Interviewer: The target is a GlcG/HbpS family heme-binding protein from Mailhella, with this sequence: MVDVTLYHSIRNILNSLDELAADGAPVCLAIMHNDGALAALLRMPGVPGRIEHMAKGKAYTSVKMGCTTSALHDRLVRENITLADFMDPGMTSMPGGVPLIDKEGGILLGIGVSGRTAAEDEVLALRIRDMLQNDLNK

The starting nanobody, numbered sequentially along its chain, is: EVQLVESGGGVVQPGGSLRLSCVASRILFSLHYMAWYRQTPGNQRDWLATITSNGDTYYADSVKGRFTVSRDNAKNTVYLQMNSLRPEDTALYYCRDLDTAYWGQGTLVTVSS

Computed backbone of the complex, before any changes:
Amino acid sequence: MVDVTLYHSIRNILNSLDELAADGAPVCLAIMHNDGALAALLRMPGVPGRIEHMAKGKAYTSVKMGCTTSALHDRLVRENITLADFMDPGMTSMPGGVPLIDKEGGILLGIGVSGRTAAEDEVLALRIRDMLQNDLNK
Amino acid sequence: EVQLVESGGGVVQPGGSLRLSCVASRILFSLHYMAWYRQTPGNQRDWLATITSNGDTYYADSVKGRFTVSRDNAKNTVYLQMNSLRPEDTALYYCRDLDTAYWGQGTLVTVSS
Repeated sequence: MVDVTLYHSIRNILNSLDELAADGAPVCLAIMHNDGALAALLRMPGVPGRIEHMAKGKAYTSVKMGCTTSALHDRLVRENITLADFMDPGMTSMPGGVPLIDKEGGILLGIGVSGRTAAEDEVLALRIRDMLQNDLNK
Repeated sequence: EVQLVESGGGVVQPGGSLRLSCVASRILFSLHYMAWYRQTPGNQRDWLATITSNGDTYYADSVKGRFTVSRDNAKNTVYLQMNSLRPEDTALYYCRDLDTAYWGQGTLVTVSS
């Protein structure tokens, strides 16, 4: 039931991406299932192909770590460790990855946005998360 | 970096009220989902309430009708108003930023006659 609702909400986000991203540079959007498998990917016209890899890495990392990629970045600085210490080449600490979480903190999806500044990517990813969450509450 | 500081805990009589506060030190607070949990010794942390970025609220059955979560985005603060307190509400209360998975240090609430 939740999977069917998530599927439809993801489709709605993809259909709305032009409008959601109208305030700035075009982006690549990736959405990962909580098992780490890709649920959706859409690269807007004008976004270089290599940006796709970063969007996927942000989405993947937010699922894997259960937090935003910016929170992971803060942790790496605080603990004086690097991403290499996690032994997972698919991870990134570049901001723009956000988890979709249920009311109790369980991870449902990961959202990754690339194509703007890292801070702008994160804001857009959080907005997309809010839209997905709103659809789940219907 | 994310820091969460809870306050407002203390000793209160059964039937009394307390308001807990949690101040977050992030500029994106208004976009994050915030939650309250509590923990008694020897037990896991229990989820109590969640407030979303747009202000929607959710509650555990054990506290529904007695506790109210709210937020003030201008102050980067989330609140838990606790009414009709019972001895079984005695616990260490934690604030959590659900987007970063960070926890506060907790504030102790003791309900005793």

Designer: All structures and binding effects here are computed predictions, not measurements.

Interviewer: Say what T52Y, in the binder's CDR2, does to the interaction with the target.

Designer: It is predicted to tighten it greatly. Thr52 has no steady partner, whereas tyrosine lies against the target's Lys103, Gln133 and Asn137 and hydrogen-bonds to Gln133 and the Lys103 backbone. The larger side chain probably fills space that threonine leaves empty. Nearby, the binder's Tyr33 gains a hydrogen bond to the target's Arg129. This candidate becomes the reference.

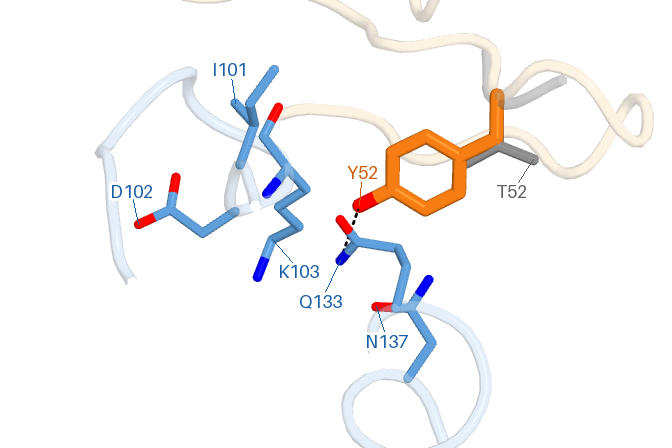
T52Y, with the old side chain in gray, the new one in orange, and target residues including Lys103, Gln133 and Asn137 in blue. In every panel, a dashed line is a polar contact in that particular model; a bond that most other predictions lack is treated as absent in the text.

Interviewer: True or false: D99S, in CDR3, strengthens binding.

Designer: False; predicted binding gets weaker. Asp99 forms a salt bridge with the target's Arg129 and a backbone-to-backbone hydrogen bond with its Thr68. Serine keeps the backbone link but offers Arg129 only a neutral hydrogen bond, so the lost charge is a likely cost. Asp99 stays.

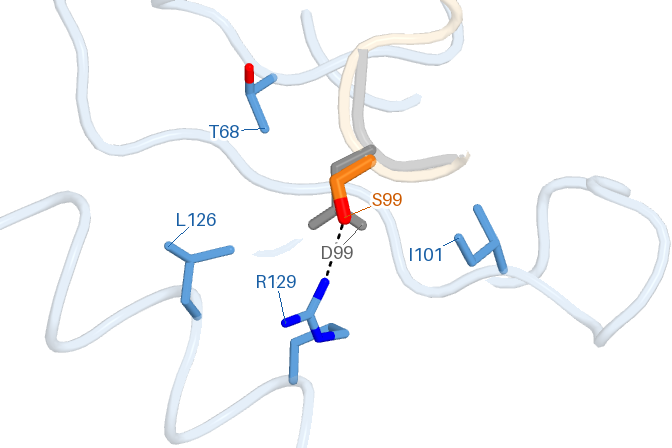
D99S beside the target's Thr68 and Arg129.

Interviewer: How would you describe the impact of D99E?

Designer: Strongly negative, by prediction. Glutamate keeps both the salt bridge and the backbone bond, and also presses against the target's Thr68 and Arg129, while the binder's Tyr58 loses touch with the target's Asn137. Charge alone seems insufficient: the longer side chain may fit awkwardly beside that backbone link. The reference stands.

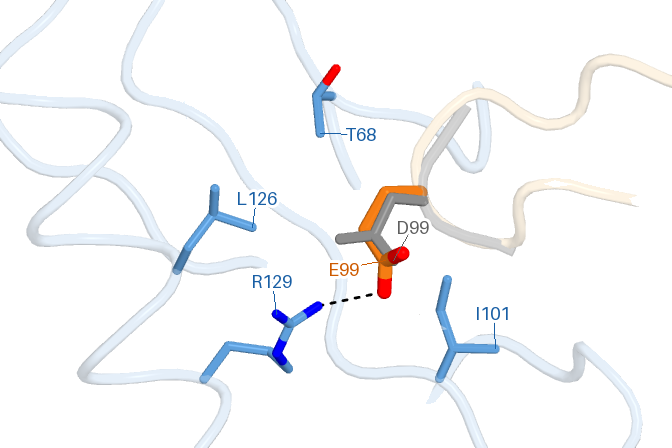
D99E with target residues Thr68, Ile101, Leu126 and Arg129.

Interviewer: Should I expect Y58L, in CDR2, to boost binding?

Designer: No, expect a decline. Tyr58 rests against the target's Lys103 and Asn137, but leucine reaches only Lys103. The binder's Tyr52 also loses its hold on Lys103 and its hydrogen bond to Gln133, which suggests that the ring at 58 helps seat its neighbor. Tyr58 is kept.

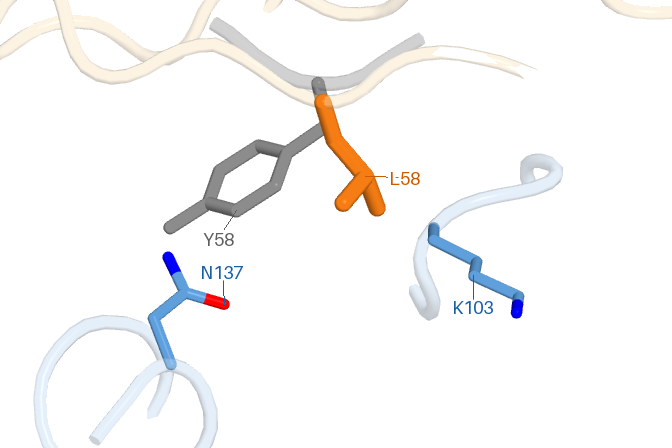
Y58L near the target's Lys103 and Asn137.

Interviewer: Say what Y33W, in CDR1, does to the interaction.

Designer: It loosens the modelled interaction. Tyr33 lies along the target's Arg129 and Gln133 and hydrogen-bonds to Arg129 and Asp130. Tryptophan adds contact with the target's Leu100 and Ile101 but gives up the hydrogen bond to Arg129. The binder's Tyr52 and Tyr58 also slip away from Asn137, so the extra bulk may disturb CDR2. The mutation is dropped.

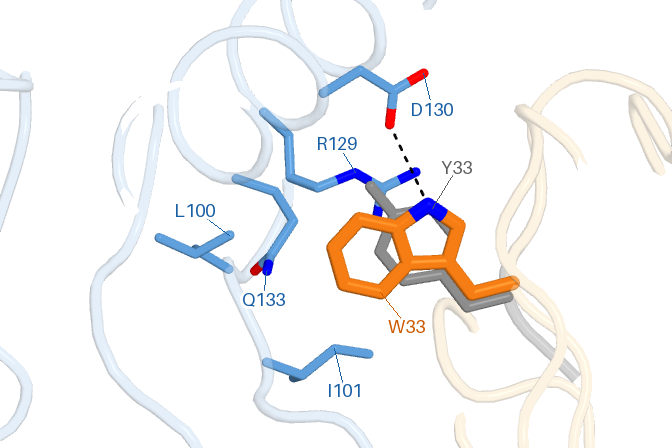
Y33W among the target's Leu100, Ile101, Arg129, Asp130 and Gln133.

Interviewer: True or false: S53R in CDR2, together with A101Y in CDR3, strengthens binding.

Designer: False; predicted binding is far weaker. In the reference, the binder's Ser53 hydrogen-bonds to the target's Asp130, and its Ala101 just grazes the target's Gly66 and Cys67. With both enlarged, the complex cannot be modelled reliably, so there are no new contacts to interpret. Crowding is possible, but neither mutation can be singled out. Both are left behind.

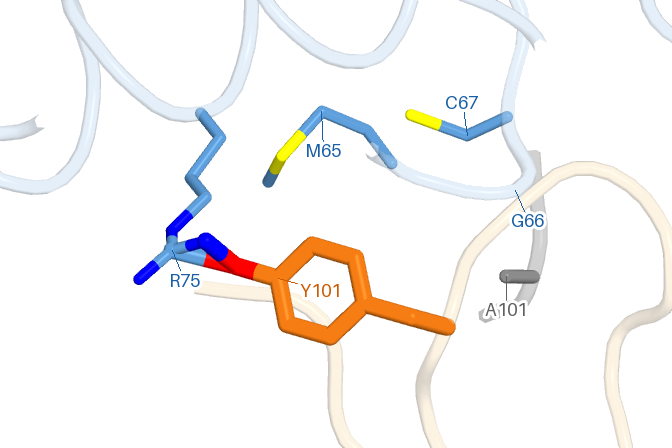
A101Y with the target's Met65, Gly66, Cys67 and Arg75.

Interviewer: How would you describe the impact of L98K with D99V, both in CDR3?

Designer: Very negative, most likely. Leu98 normally sits against the target's Ile101 and Gly105, while Asp99 holds Thr68 and Arg129. Now the binder is modelled in a different position, with Lys98 bonding to the backbone of the target's Ala22 and Gly24, and Val99 brushing its Pro45 and Gly46. Hydrogen bonds from the binder's Tyr33, Tyr37 and Tyr52 vanish too. Losing a hydrophobic contact and a salt bridge together may unseat the loop. Neither mutation is kept.

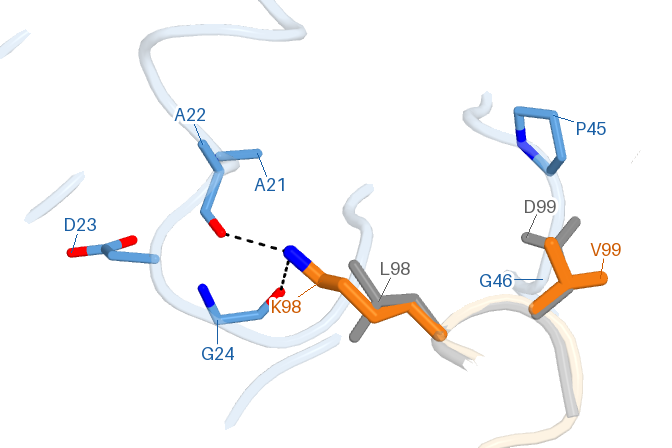
L98K and D99V, with the old binder laid onto the new pose near the target's Ala22, Gly24, Pro45 and Gly46.

Interviewer: Should I expect D99L alone to boost binding?

Designer: No, expect a steep decline. Leucine preserves the backbone bond to the target's Thr68 and touches its Pro99 and Arg129, but leaves a greasy side chain where the arginine had a charged partner. Taken with serine and glutamate, this suggests the site prefers a side chain both short and acidic. Asp99 remains.

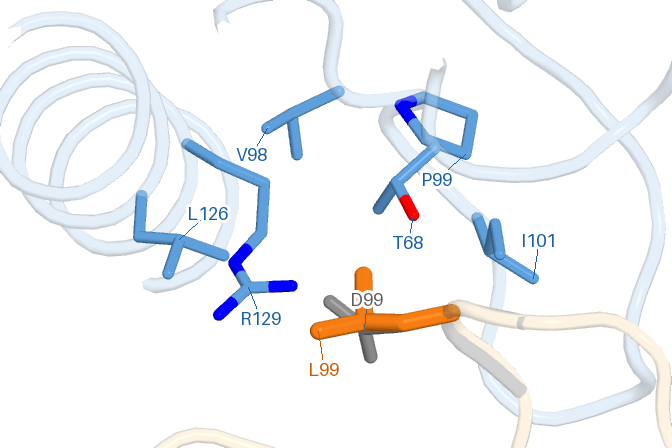
D99L beside the target's Thr68, Pro99 and Arg129.

Interviewer: Say what T100F, in CDR3, does to the interaction.

Designer: It is predicted to loosen it sharply. Threonine and phenylalanine both rest against Ala71 in a target helix, so the contacts don't explain the drop. The ring finds no new partner and may simply be too bulky here. The binder keeps Thr100.

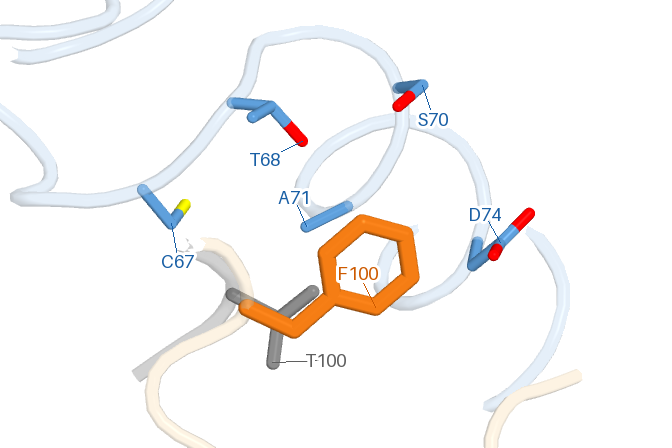
T100F with the target's Thr68, Ser70, Ala71 and Asp74.

Interviewer: True or false: Y52F strengthens binding.

Designer: False; predicted binding is essentially unchanged. Phenylalanine lacks tyrosine's hydrogen bonds to the target's Gln133 and Lys103 backbone, yet still covers Lys103, Gln133 and Asn137. That suggests the ring supplies most of the benefit at this position, with little owed to the hydroxyl. The reference retains Tyr52.

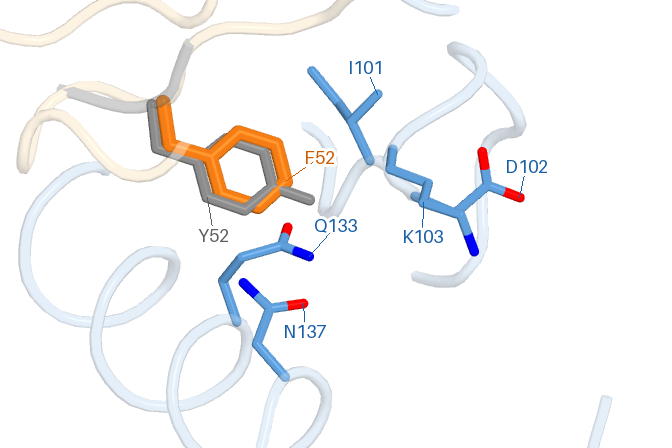
Y52F next to the target's Lys103, Gln133 and Asn137.

Interviewer: How would you describe the impact of L31Y, in CDR1?

Designer: Positive, most likely. Leu31 contacts the target's Leu126, and its backbone hydrogen-bonds to the target's Arg129. Tyrosine keeps both and also reaches Val123 on the same helix. A broader side chain plausibly covers this hydrophobic patch better. This candidate is the new reference.

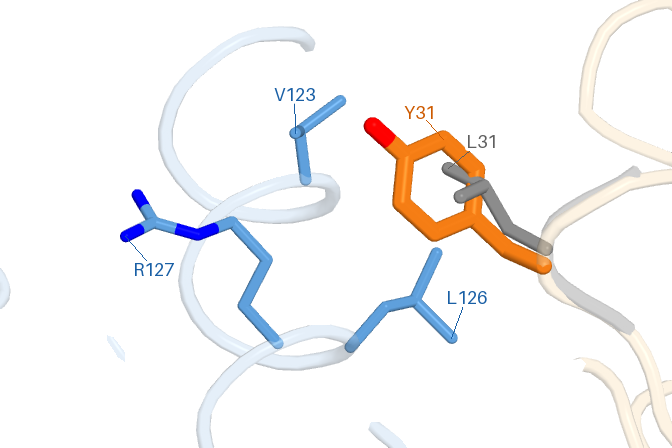
L31Y by the target's Val123, Leu126 and Arg127.

Interviewer: Should I expect Y52E to boost binding?

Designer: No, expect a large decline. Glutamate makes a hydrogen bond to the target's Asn137, but tyrosine's broad contact with Lys103, Gln133 and Asn137 is gone, as is its bond to the Lys103 backbone. No salt bridge with the lysine appears. This fits the idea that the spot favors a ring despite its polar surroundings. Tyr52 stays.

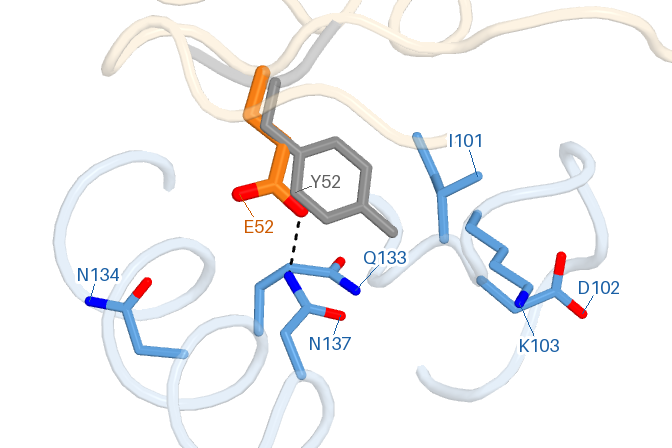
Y52E with the target's Lys103, Gln133, Asn134 and Asn137.

Interviewer: Say what Y33H does to the interaction.

Designer: It loosens it, according to the prediction. Histidine still touches the target's Arg129 and makes a hydrogen bond to Gln133, but it loses tyrosine's bonds to Arg129 and Asp130 and its contact with Ile101. The smaller ring probably cannot span those partners. The reference is unchanged.

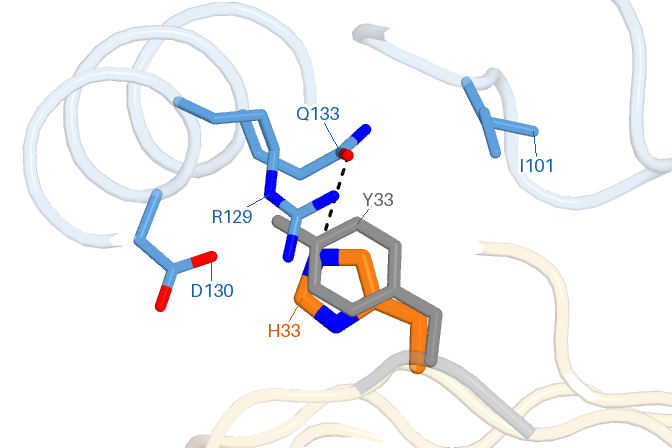
Y33H among the target's Ile101, Arg129, Asp130 and Gln133.

Interviewer: True or false: L98Y with Y102A, both in CDR3, strengthens binding.

Designer: True, predicted binding improves. Tyr98 keeps leucine's contacts with the target's Ile101 and Gly105, adds Lys103, and hydrogen-bonds to the backbone of Lys103 and Gly105. Meanwhile the binder's Tyr102, which engaged the target's Arg78 and Ala71 backbone, becomes an alanine with no lasting contact. The fuller grip on the target's loop may outweigh that loss, but neither mutation is seen alone, so the credit belongs to the pair. Both enter the reference.

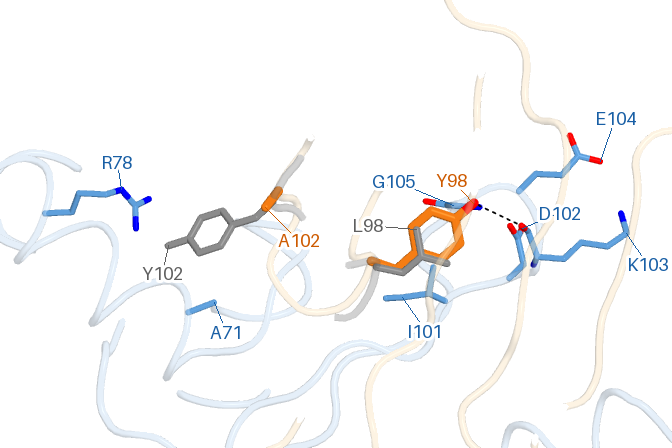
L98Y and Y102A with the target's Ala71, Arg78, Ile101, Lys103 and Gly105.

Interviewer: How would you describe the impact of Y31L on this reference?

Designer: Negative, most likely. Here both residues touch the target's Leu126 and keep the backbone bond to Arg129. Tyrosine no longer shows its Val123 contact, so the direct contacts don't explain the difference. With leucine, though, the binder's Leu28 loses the target's Glu122, hinting that tyrosine helps position CDR1. Tyr31 is favored in both comparisons and stays.

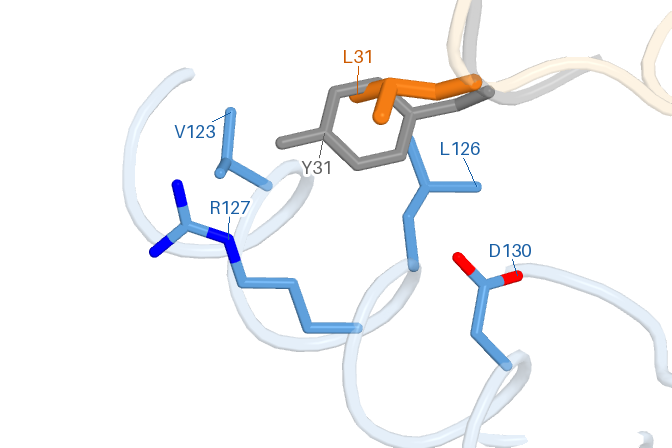
Y31L near the target's Val123, Leu126, Arg127 and Asp130.

Interviewer: Should I expect Y33R to boost binding?

Designer: No, expect a severe decline. Arginine hydrogen-bonds to the backbone of the target's Pro99 and Ile101 and lies against Ile101, Arg129 and Gln133. However, it loses tyrosine's bonds to Arg129 and Asp130 and brings a positive charge close to Arg129. Repulsion probably compounds the loss. Tyr33 is retained.

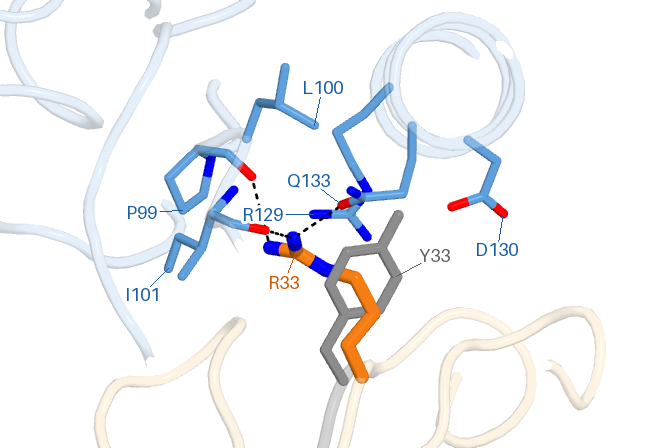
Y33R with the target's Pro99, Ile101, Arg129, Asp130 and Gln133.

Interviewer: Which design comes out best overall?

Designer: The one carrying L31Y, T52Y, L98Y and Y102A. Its interface is modelled with confidence, and it is predicted to bind far better than the starting nanobody. Its sequence is: EVQLVESGGGVVQPGGSLRLSCVASRILFSYHYMAWYRQTPGNQRDWLATIYSNGDTYYADSVKGRFTVSRDNAKNTVYLQMNSLRPEDTALYYCRDYDTAAWGQGTLVTVSS

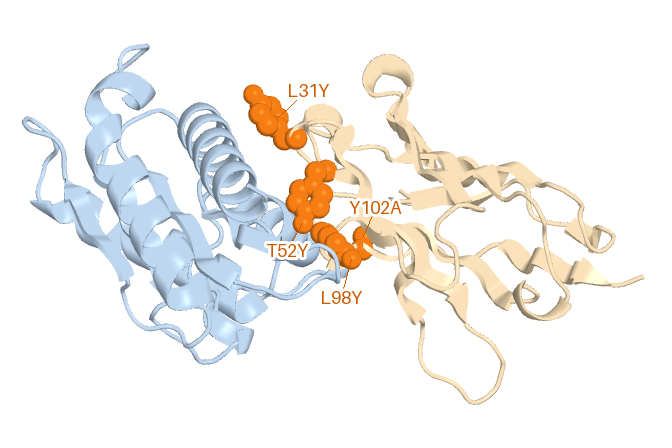
The final complex, with the target in pale blue, the binder in pale orange, and the side chains that differ from the start as orange spheres.

Interviewer: What does this target want from a binder?

Designer: The predictions favor aromatic coverage of the target's helix from Glu122 to Asn137 and its loop around Lys103. On the binder, that means tyrosine at 31 over Leu126, tyrosine or phenylalanine at 52, and tyrosine at 58 beside Lys103 and Asn137. Tyrosine at 98 is favored too, at least alongside Ala102.

The target's Arg129 appears the most selective about its partners. The predictions prefer aspartate at binder position 99 for a short salt bridge, and tyrosine at 33 to hydrogen-bond with both Arg129 and Asp130. The binder's Arg26 also pairs with the target's Asp74, and framework residues Tyr37 and Trp47 hold the Lys103 loop, though no candidate varies those positions.

The predictions disfavor lengthening or neutralizing Asp99, putting a positive charge beside Arg129, trading the ring at 52 for an acid, and adding bulk at 33, at 100, or at 53 and 101 together. Larger side chains seem to help where they cover more of the target while leaving the central polar contacts intact.